# Nanobody design against an Alkalihalobacillus heavy-metal-associated domain-containing protein

Target sequence: MGILIERMCGVEERCEMVEETTIAIKGMTSYQCHSTIRSALLDLAGVFAVEIYLDEEKGVITYDENKVSINELTSLIQRKGYDVE

Starting nanobody, numbered sequentially along the chain: QVQLVESGGGLVQAGGSLRLSCAASGRTGSAAHAGWFRQAPGKEREFVAVVNFRFGTTDYAHSVKGRFTISRDNAKNTVYLQMNSLKPEDTAVYYCAVFESSYEGGRLIYWGQGTQVTVSS

Co-folded model of the target and the binder:
Amino acid sequence: MGILIERMCGVEERCEMVEETTIAIKGMTSYQCHSTIRSALLDLAGVFAVEIYLDEEKGVITYDENKVSINELTSLIQRKGYDVE
Amino acid sequence: QVQLVESGGGLVQAGGSLRLSCAASGRTGSAAHAGWFRQAPGKEREFVAVVNFRFGTTDYAHSVKGRFTISRDNAKNTVYLQMNSLKPEDTAVYYCAVFESSYEGGRLIYWGQGTQVTVSS
């Protein structure tokens, strides 16, 4: 009787809940750093959205935890030359 | 509570152009982003393009940068994908997605049914 997932996402509504994580990223000094990090992350399978906040030194990443891990996200950022805290 | 309908797909020769549309209906006022994803046979769904509603910023997969442009018409609750210089490797089912604002560390994504794009060589 109580199928909560079907109540949130009706039969004709195609929807899903996905994970979101906030990662502190140090060393971002320009919008080009911003674009480089976003593009690299968005090329990973399982990453749906990336929002980079230069003034707050953080990135907010929406992703499928079954396809990509936080360790993979942070490793990629570090390989691009930025510190992750 | 949000329904998405894609249109504009079809068969096109390499080098050609198509414009996809994604019309949203229902409670769309809480949407934070909209984007396009695609899935070729035997492959995982992959990111194509996104537009952030708050900041107006856009992002693209590396493979489509310079060829595809995402845009939004707020008055029509419609998001577009202009696809130029199409290549056979762009052949896929294209899905529109709408992202709600964050909720307790998660995010609700609504998906459309998909529209087929086939690029012949």

All structures and changes in binding described here are computed, not measured.

## I109→A

Shortening binder I109 in CDR3 to alanine gives a predicted gain. Alanine keeps the backbone hydrogen bond to target E16 and still rests against target V18, but does not reach target F48. Binder H33 meanwhile picks up target A49, so the smaller side chain may let the surfaces settle together. This candidate becomes the parent, the best design so far and the base for further changes.

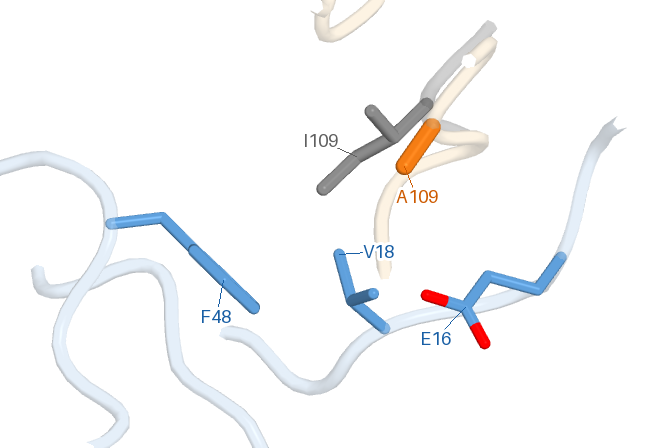
I109→A beside target E16, V18 and F48, with the old side chain in gray, the new one in orange and target residues in blue. In every panel, a dashed line is a polar contact in that particular model; the discussion ignores those that don't recur across predictions.

## Y110→S

Serine in place of Y110 in the binder's CDR3 brings a large predicted loss. The tyrosine lies against target C15, and without it the nanobody cannot be placed reliably on the target. Serine is probably too small to cover that surface. The parent stays.

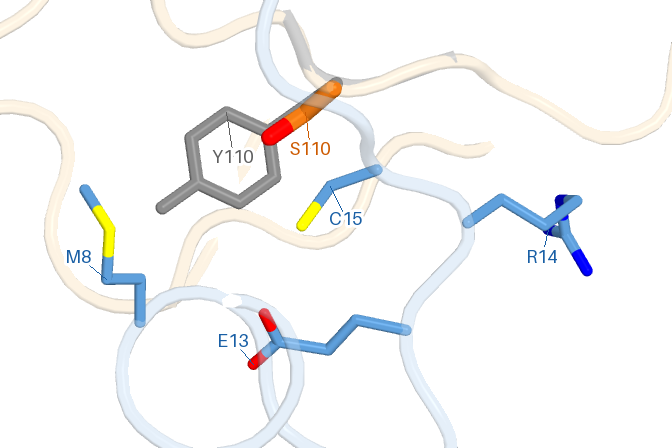
Y110→S laid onto the parent's pose, near target M8, E13, R14 and C15.

## F99→W, G106→Y, Y110→V

Together, these CDR3 changes produce a large predicted loss and are dropped. In the parent, F99 contacts target F48, G106 grazes target M17, V18 and E20, and Y110 covers target C15. The candidate has no dependable binding mode. Crowding at 99 or 106 and the missing ring at 110 are all possible causes.

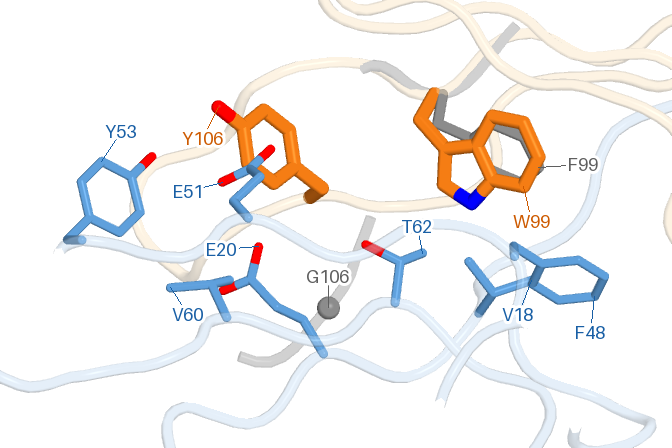
G106→Y and F99→W laid onto the parent's pose, near target V18, E20, F48 and E51.

## H33→Y

Predicted binding is essentially unchanged when tyrosine replaces binder H33 in CDR1. Both are polar rings, and both touch target A49 and E51 and hydrogen-bond to E51. Binder W111 loses its backbone hydrogen bond to target R14, at no evident net cost. The parent keeps histidine.

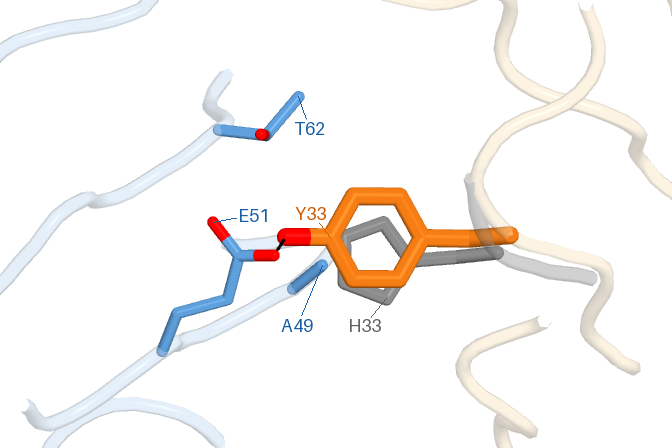
H33→Y beside target A49, E51 and T62.

## R107→F

A large predicted loss follows the change of binder R107 in CDR3 to phenylalanine. The arginine forms salt bridges with target E20 and E51 while its backbone pairs with target V18. An uncharged ring cannot satisfy those carboxylates, which likely explains why no reliable complex emerges. Arginine stays.

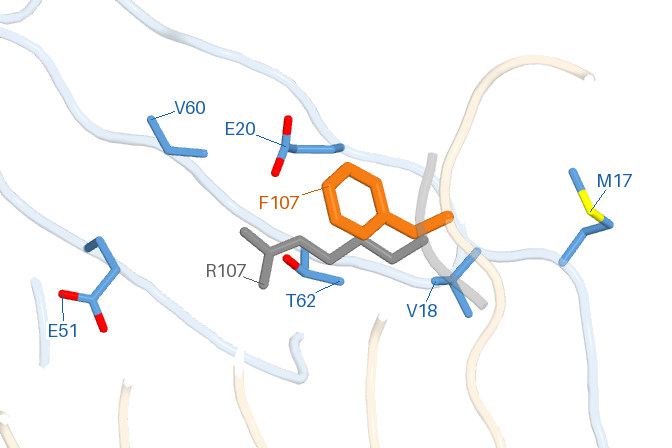
R107→F near target V18, E20, E51 and T62.

## T57→S, F99→V

This pair, in the binder's CDR2 and CDR3, leaves predicted binding about level. T57 has no steady contact, and serine only brushes target E51. Valine at 99 still reaches target F48, so that contact does not need a ring.

Nearby, binder H33 trades target E51 for T62, binder N52 settles against E51, and binder A109 reaches F48. Binder W111 loses its hydrogen bond to target E16. These shifts seem to cancel, and the parent is unchanged.

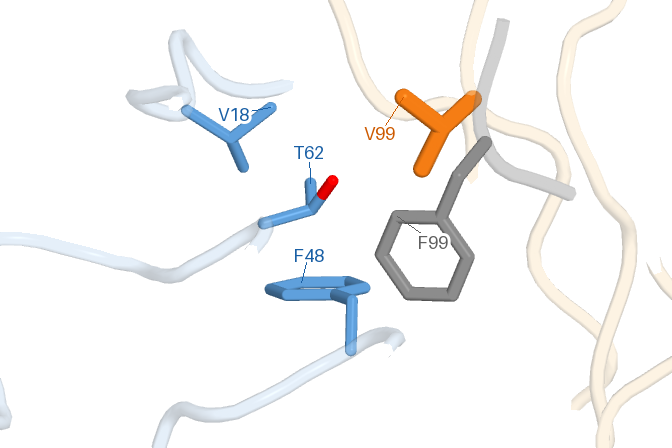
F99→V beside target V18, F48 and T62.

## H33→V, T58→K, G106→A

With a change in each of the binder's CDRs, this candidate shows a large predicted loss. Valine cannot make the hydrogen bond that H33 offers target E51. T58 has no steady contact to lose, and G106 only skims target M17, V18 and E20. The candidate's placement is too uncertain to show which change is responsible, and none is kept.

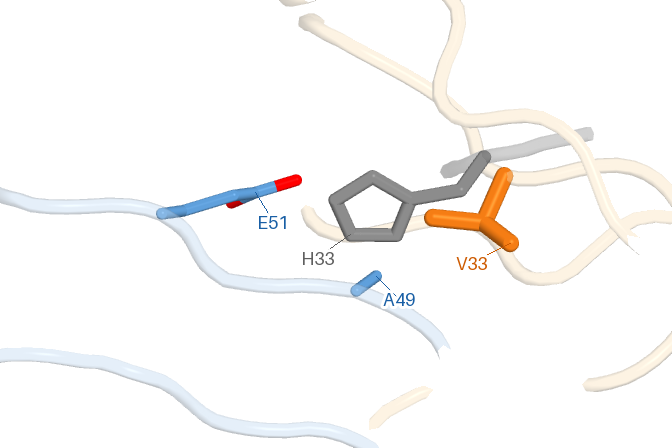
H33→V near target A49 and E51.

## N52→K, F99→V, L108→M

Changing binder N52 in CDR2 along with F99 and L108 in CDR3 yields a large predicted gain. Where asparagine hardly reaches target E51, lysine forms a salt bridge with it, lies against target A49 and hydrogen-bonds to the backbone of target V50, despite the like charge of target R38 nearby. Flexible M108 keeps leucine's contacts with target M8 and M17 and adds C15 and E16.

V99 holds on to target F48, which binder H33 and A109 now also touch. H33 again leaves target E51 for T62, and binder W111 loses its backbone bond to target R14. F99→V made no net difference alongside T57→S, which hints that lysine or methionine matters more, but no candidate isolates either. This is the new parent.

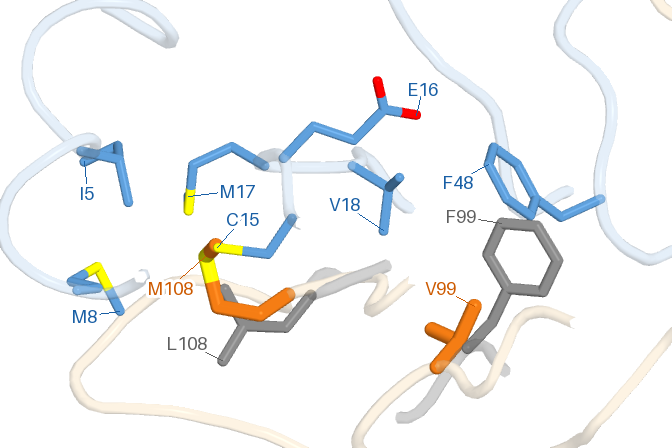
L108→M and F99→V among target M8, C15, E16, M17, V18 and F48.

## V50→I, T57→N, R107→V

The result of these CDR2 and CDR3 changes is a large predicted loss. Binder V50 is only marginally in touch with target F48 and A49, as is binder T57 with target E51. R107, however, has a salt bridge to target E20 that valine cannot make. As with R107→F, no convincing complex forms, so the missing charge is the leading suspect. The parent stands.

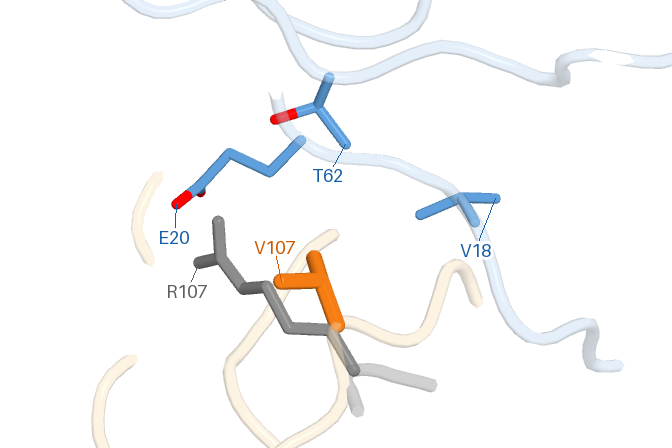
R107→V near target V18, E20 and T62.

## H33→Y

On the current parent, tyrosine at CDR1 position 33 causes a large predicted loss. H33 now nestles against target F48, A49 and T62. Tyrosine keeps A49 and T62 but loses F48, and a new salt bridge from binder R45 to target E16 does not compensate.

The same change was neutral when position 33 faced target E51. Its new setting may suit only the smaller ring, a reminder that tolerance depends on the surrounding residues. Histidine stays.

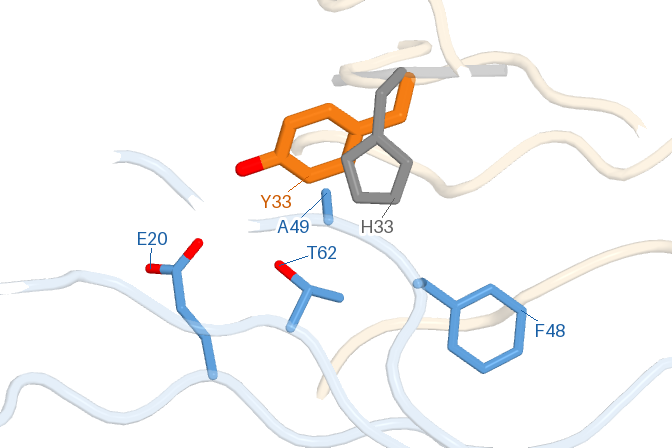
H33→Y beside target E20, F48, A49 and T62.

## A32→L, H33→Y, Y103→P

Combining these changes in the binder's CDR1 and CDR3 also gives a large predicted loss. Positions 32 and 103 have no lasting target contact before or after. Y33 again misses target F48, and binder K52 loses its salt bridge to target E51. H33→Y alone does comparable harm on this parent, so little can be learned about the other changes. All are discarded.

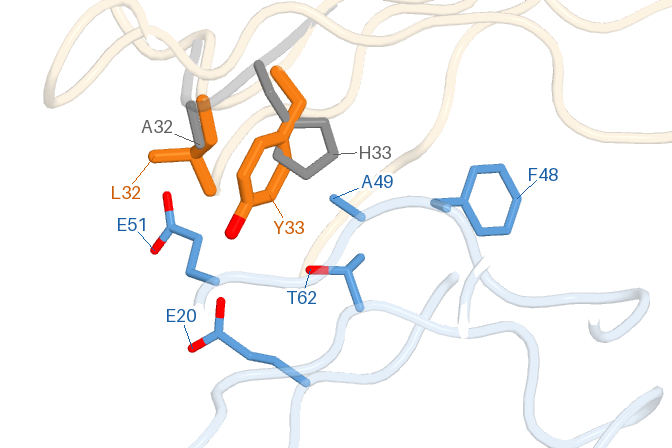
H33→Y and A32→L near target F48, A49, E51 and T62.

## S102→L, G106→K

These changes in the binder's CDR3 deliver a predicted gain. S102 has no steady partner, whereas leucine meets the hydrophobic side chain of target M17. G106 merely brushes M17, while lysine lies along M17 and target E19 and forms a salt bridge with E19.

Binder G105 also gains a backbone hydrogen bond with target E20, and binder H33 a hydrogen bond to target T62. Both new side chains suit their surroundings, though their shares of the gain are unknown. The candidate takes over as parent.

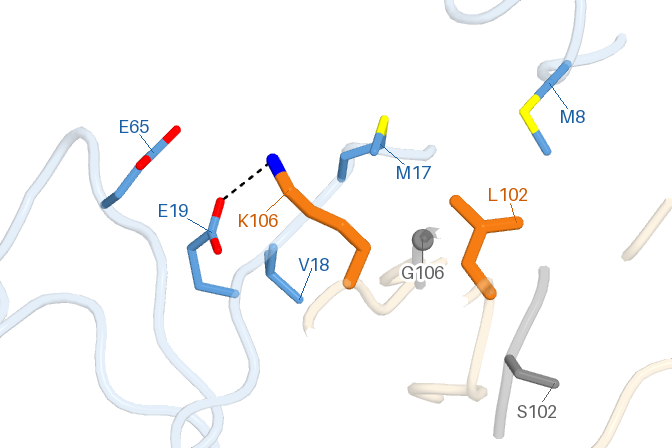
G106→K and S102→L near target M8, M17, V18 and E19.

## G105→Y, M108→R, Y110→D

Predicted binding suffers a large loss with this set of CDR3 changes, and the parent is retained. Binder G105 pairs its backbone with target E20, M108 lies over target C15, E16 and M17, and Y110 covers C15. The candidate has no trustworthy pose. Tyrosine may hinder a loop shape that glycine permits, and the new charges may be poor substitutes for hydrophobic cover.

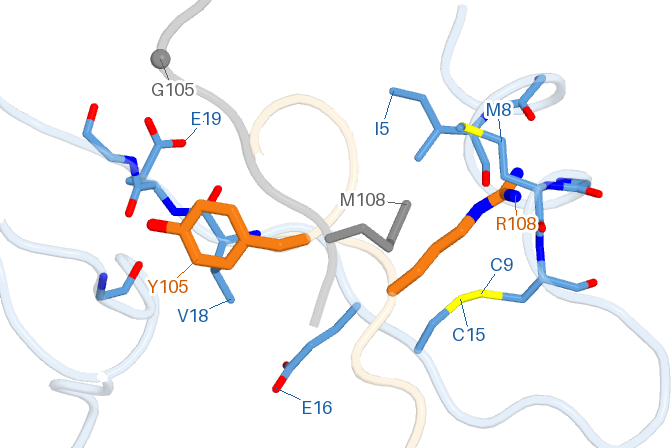
G105→Y and M108→R laid onto the parent's pose, near target M8, C15, E16, E19 and E20.

## H33→L, A109→D, Y110→W

For these changes in the binder's CDR1 and CDR3, the prediction is a large loss. Leucine cannot reproduce the hydrogen bond from H33 to target T62. Aspartate puts a charge where A109 meets hydrophobic V18 and F48 of the target, near its acidic E16. Tryptophan enlarges the ring beside target C15. Any of these could explain why no clear binding mode remains, and none is carried forward.

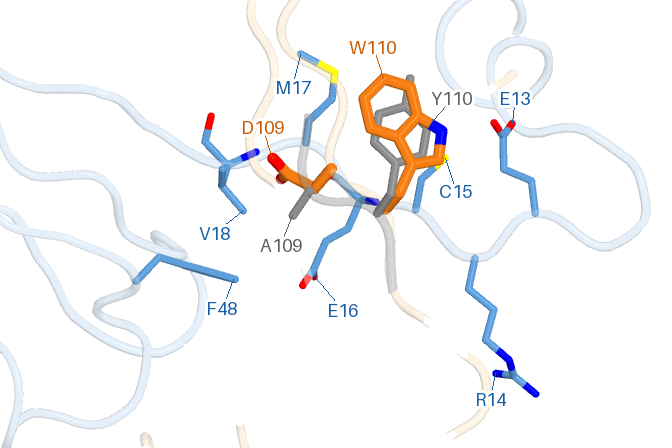
A109→D and Y110→W laid onto the parent's pose, near target C15, E16, V18 and F48.

## K52→N, R107→K, M108→R

Restoring asparagine in the binder's CDR2 while making these CDR3 changes leads to a large predicted loss. N52 hydrogen-bonds to target E51 but lacks lysine's bond to the backbone of target V50. R108 touches target C15 and M17 but no longer E16. Binder H33 lets go of target T62, and binder W111 loses its hydrogen bond to E16.

K107 preserves arginine's contacts with target V18, E20 and T62, including the E20 salt bridge. The harm therefore more likely comes from position 52 or 108. The parent is kept.

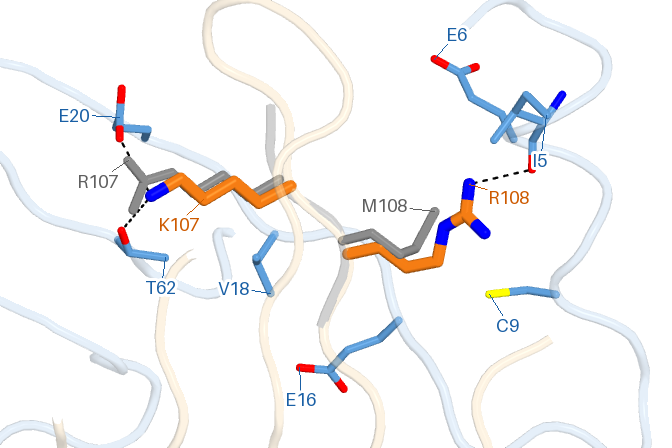
M108→R and R107→K near target E16, V18, E20 and T62.

## R54→N, L102→I, Y103→I

A predicted loss accompanies these changes in the binder's CDR2 and CDR3. N54 gives up arginine's hydrogen bond to target Y53. Isoleucine at 102, branched closer to the backbone than leucine, only grazes target M17, and I103 loses tyrosine's faint contact with it. Binder R107 also drops its hydrogen bond to target T62, and binder Q113 no longer rests against target R14. Several small costs probably add up, and the parent stays.

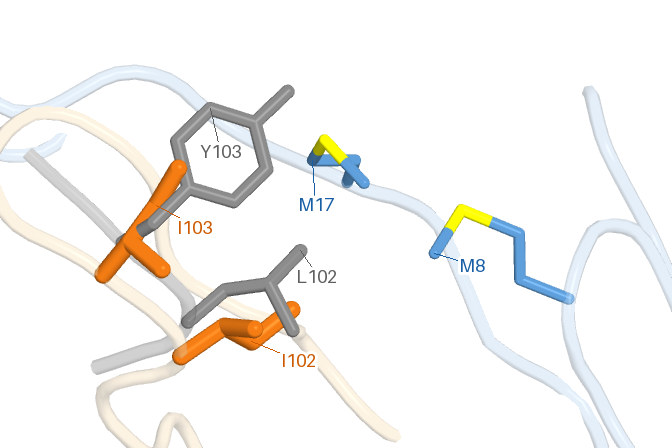
L102→I and Y103→I near target M8 and M17.

## The final design

The best design carries N52→K, F99→V, S102→L, G106→K, L108→M and I109→A. It shows a large predicted gain over the start, and its interface is modelled with confidence.

Final sequence: QVQLVESGGGLVQAGGSLRLSCAASGRTGSAAHAGWFRQAPGKEREFVAVVKFRFGTTDYAHSVKGRFTISRDNAKNTVYLQMNSLKPEDTAVYYCAVVESLYEGKRMAYWGQGTQVTVSS

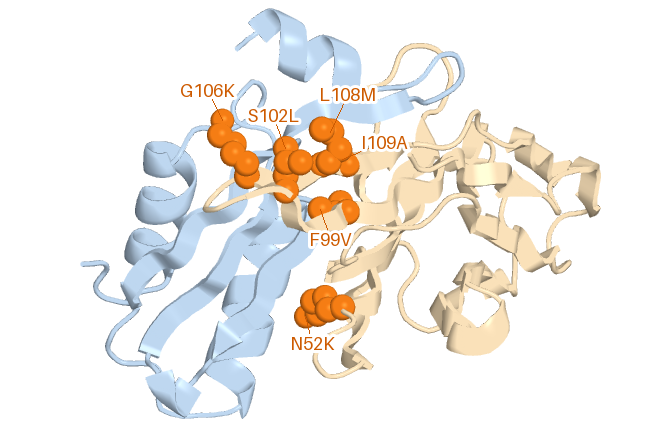
The whole final complex, with the target pale blue, the binder pale orange and side chains that differ from the start as orange spheres.

## What this target wants

The predictions favor a binder that runs along the target strand from R14 to E20, with binder W111, A109, R107 and G105 pairing through their backbones with target R14, E16, V18 and E20. On one face of that strand, target C15 and M17 take hydrophobic cover from binder Y110, M108 and L102. On the other, target V18 and F48 suit a small A109, with binder H33, F37, V99 and W111 gathered around F48.

Positive side chains are favored where they reach the target's glutamates: binder R107 at E20, K106 at E19 and K52 near E51. Around the edge, binder E44 and D59 pair with target K67 and R38, binder F47 covers target L42, and binder R54 hydrogen-bonds to target Y53.

The predictions argue most directly against serine at binder position 110, an uncharged ring at 107, and tyrosine at 33 once that position sits against target F48. Charges at 108 or 109 and bulk at 105 also look unfavorable, though they appear only alongside other changes.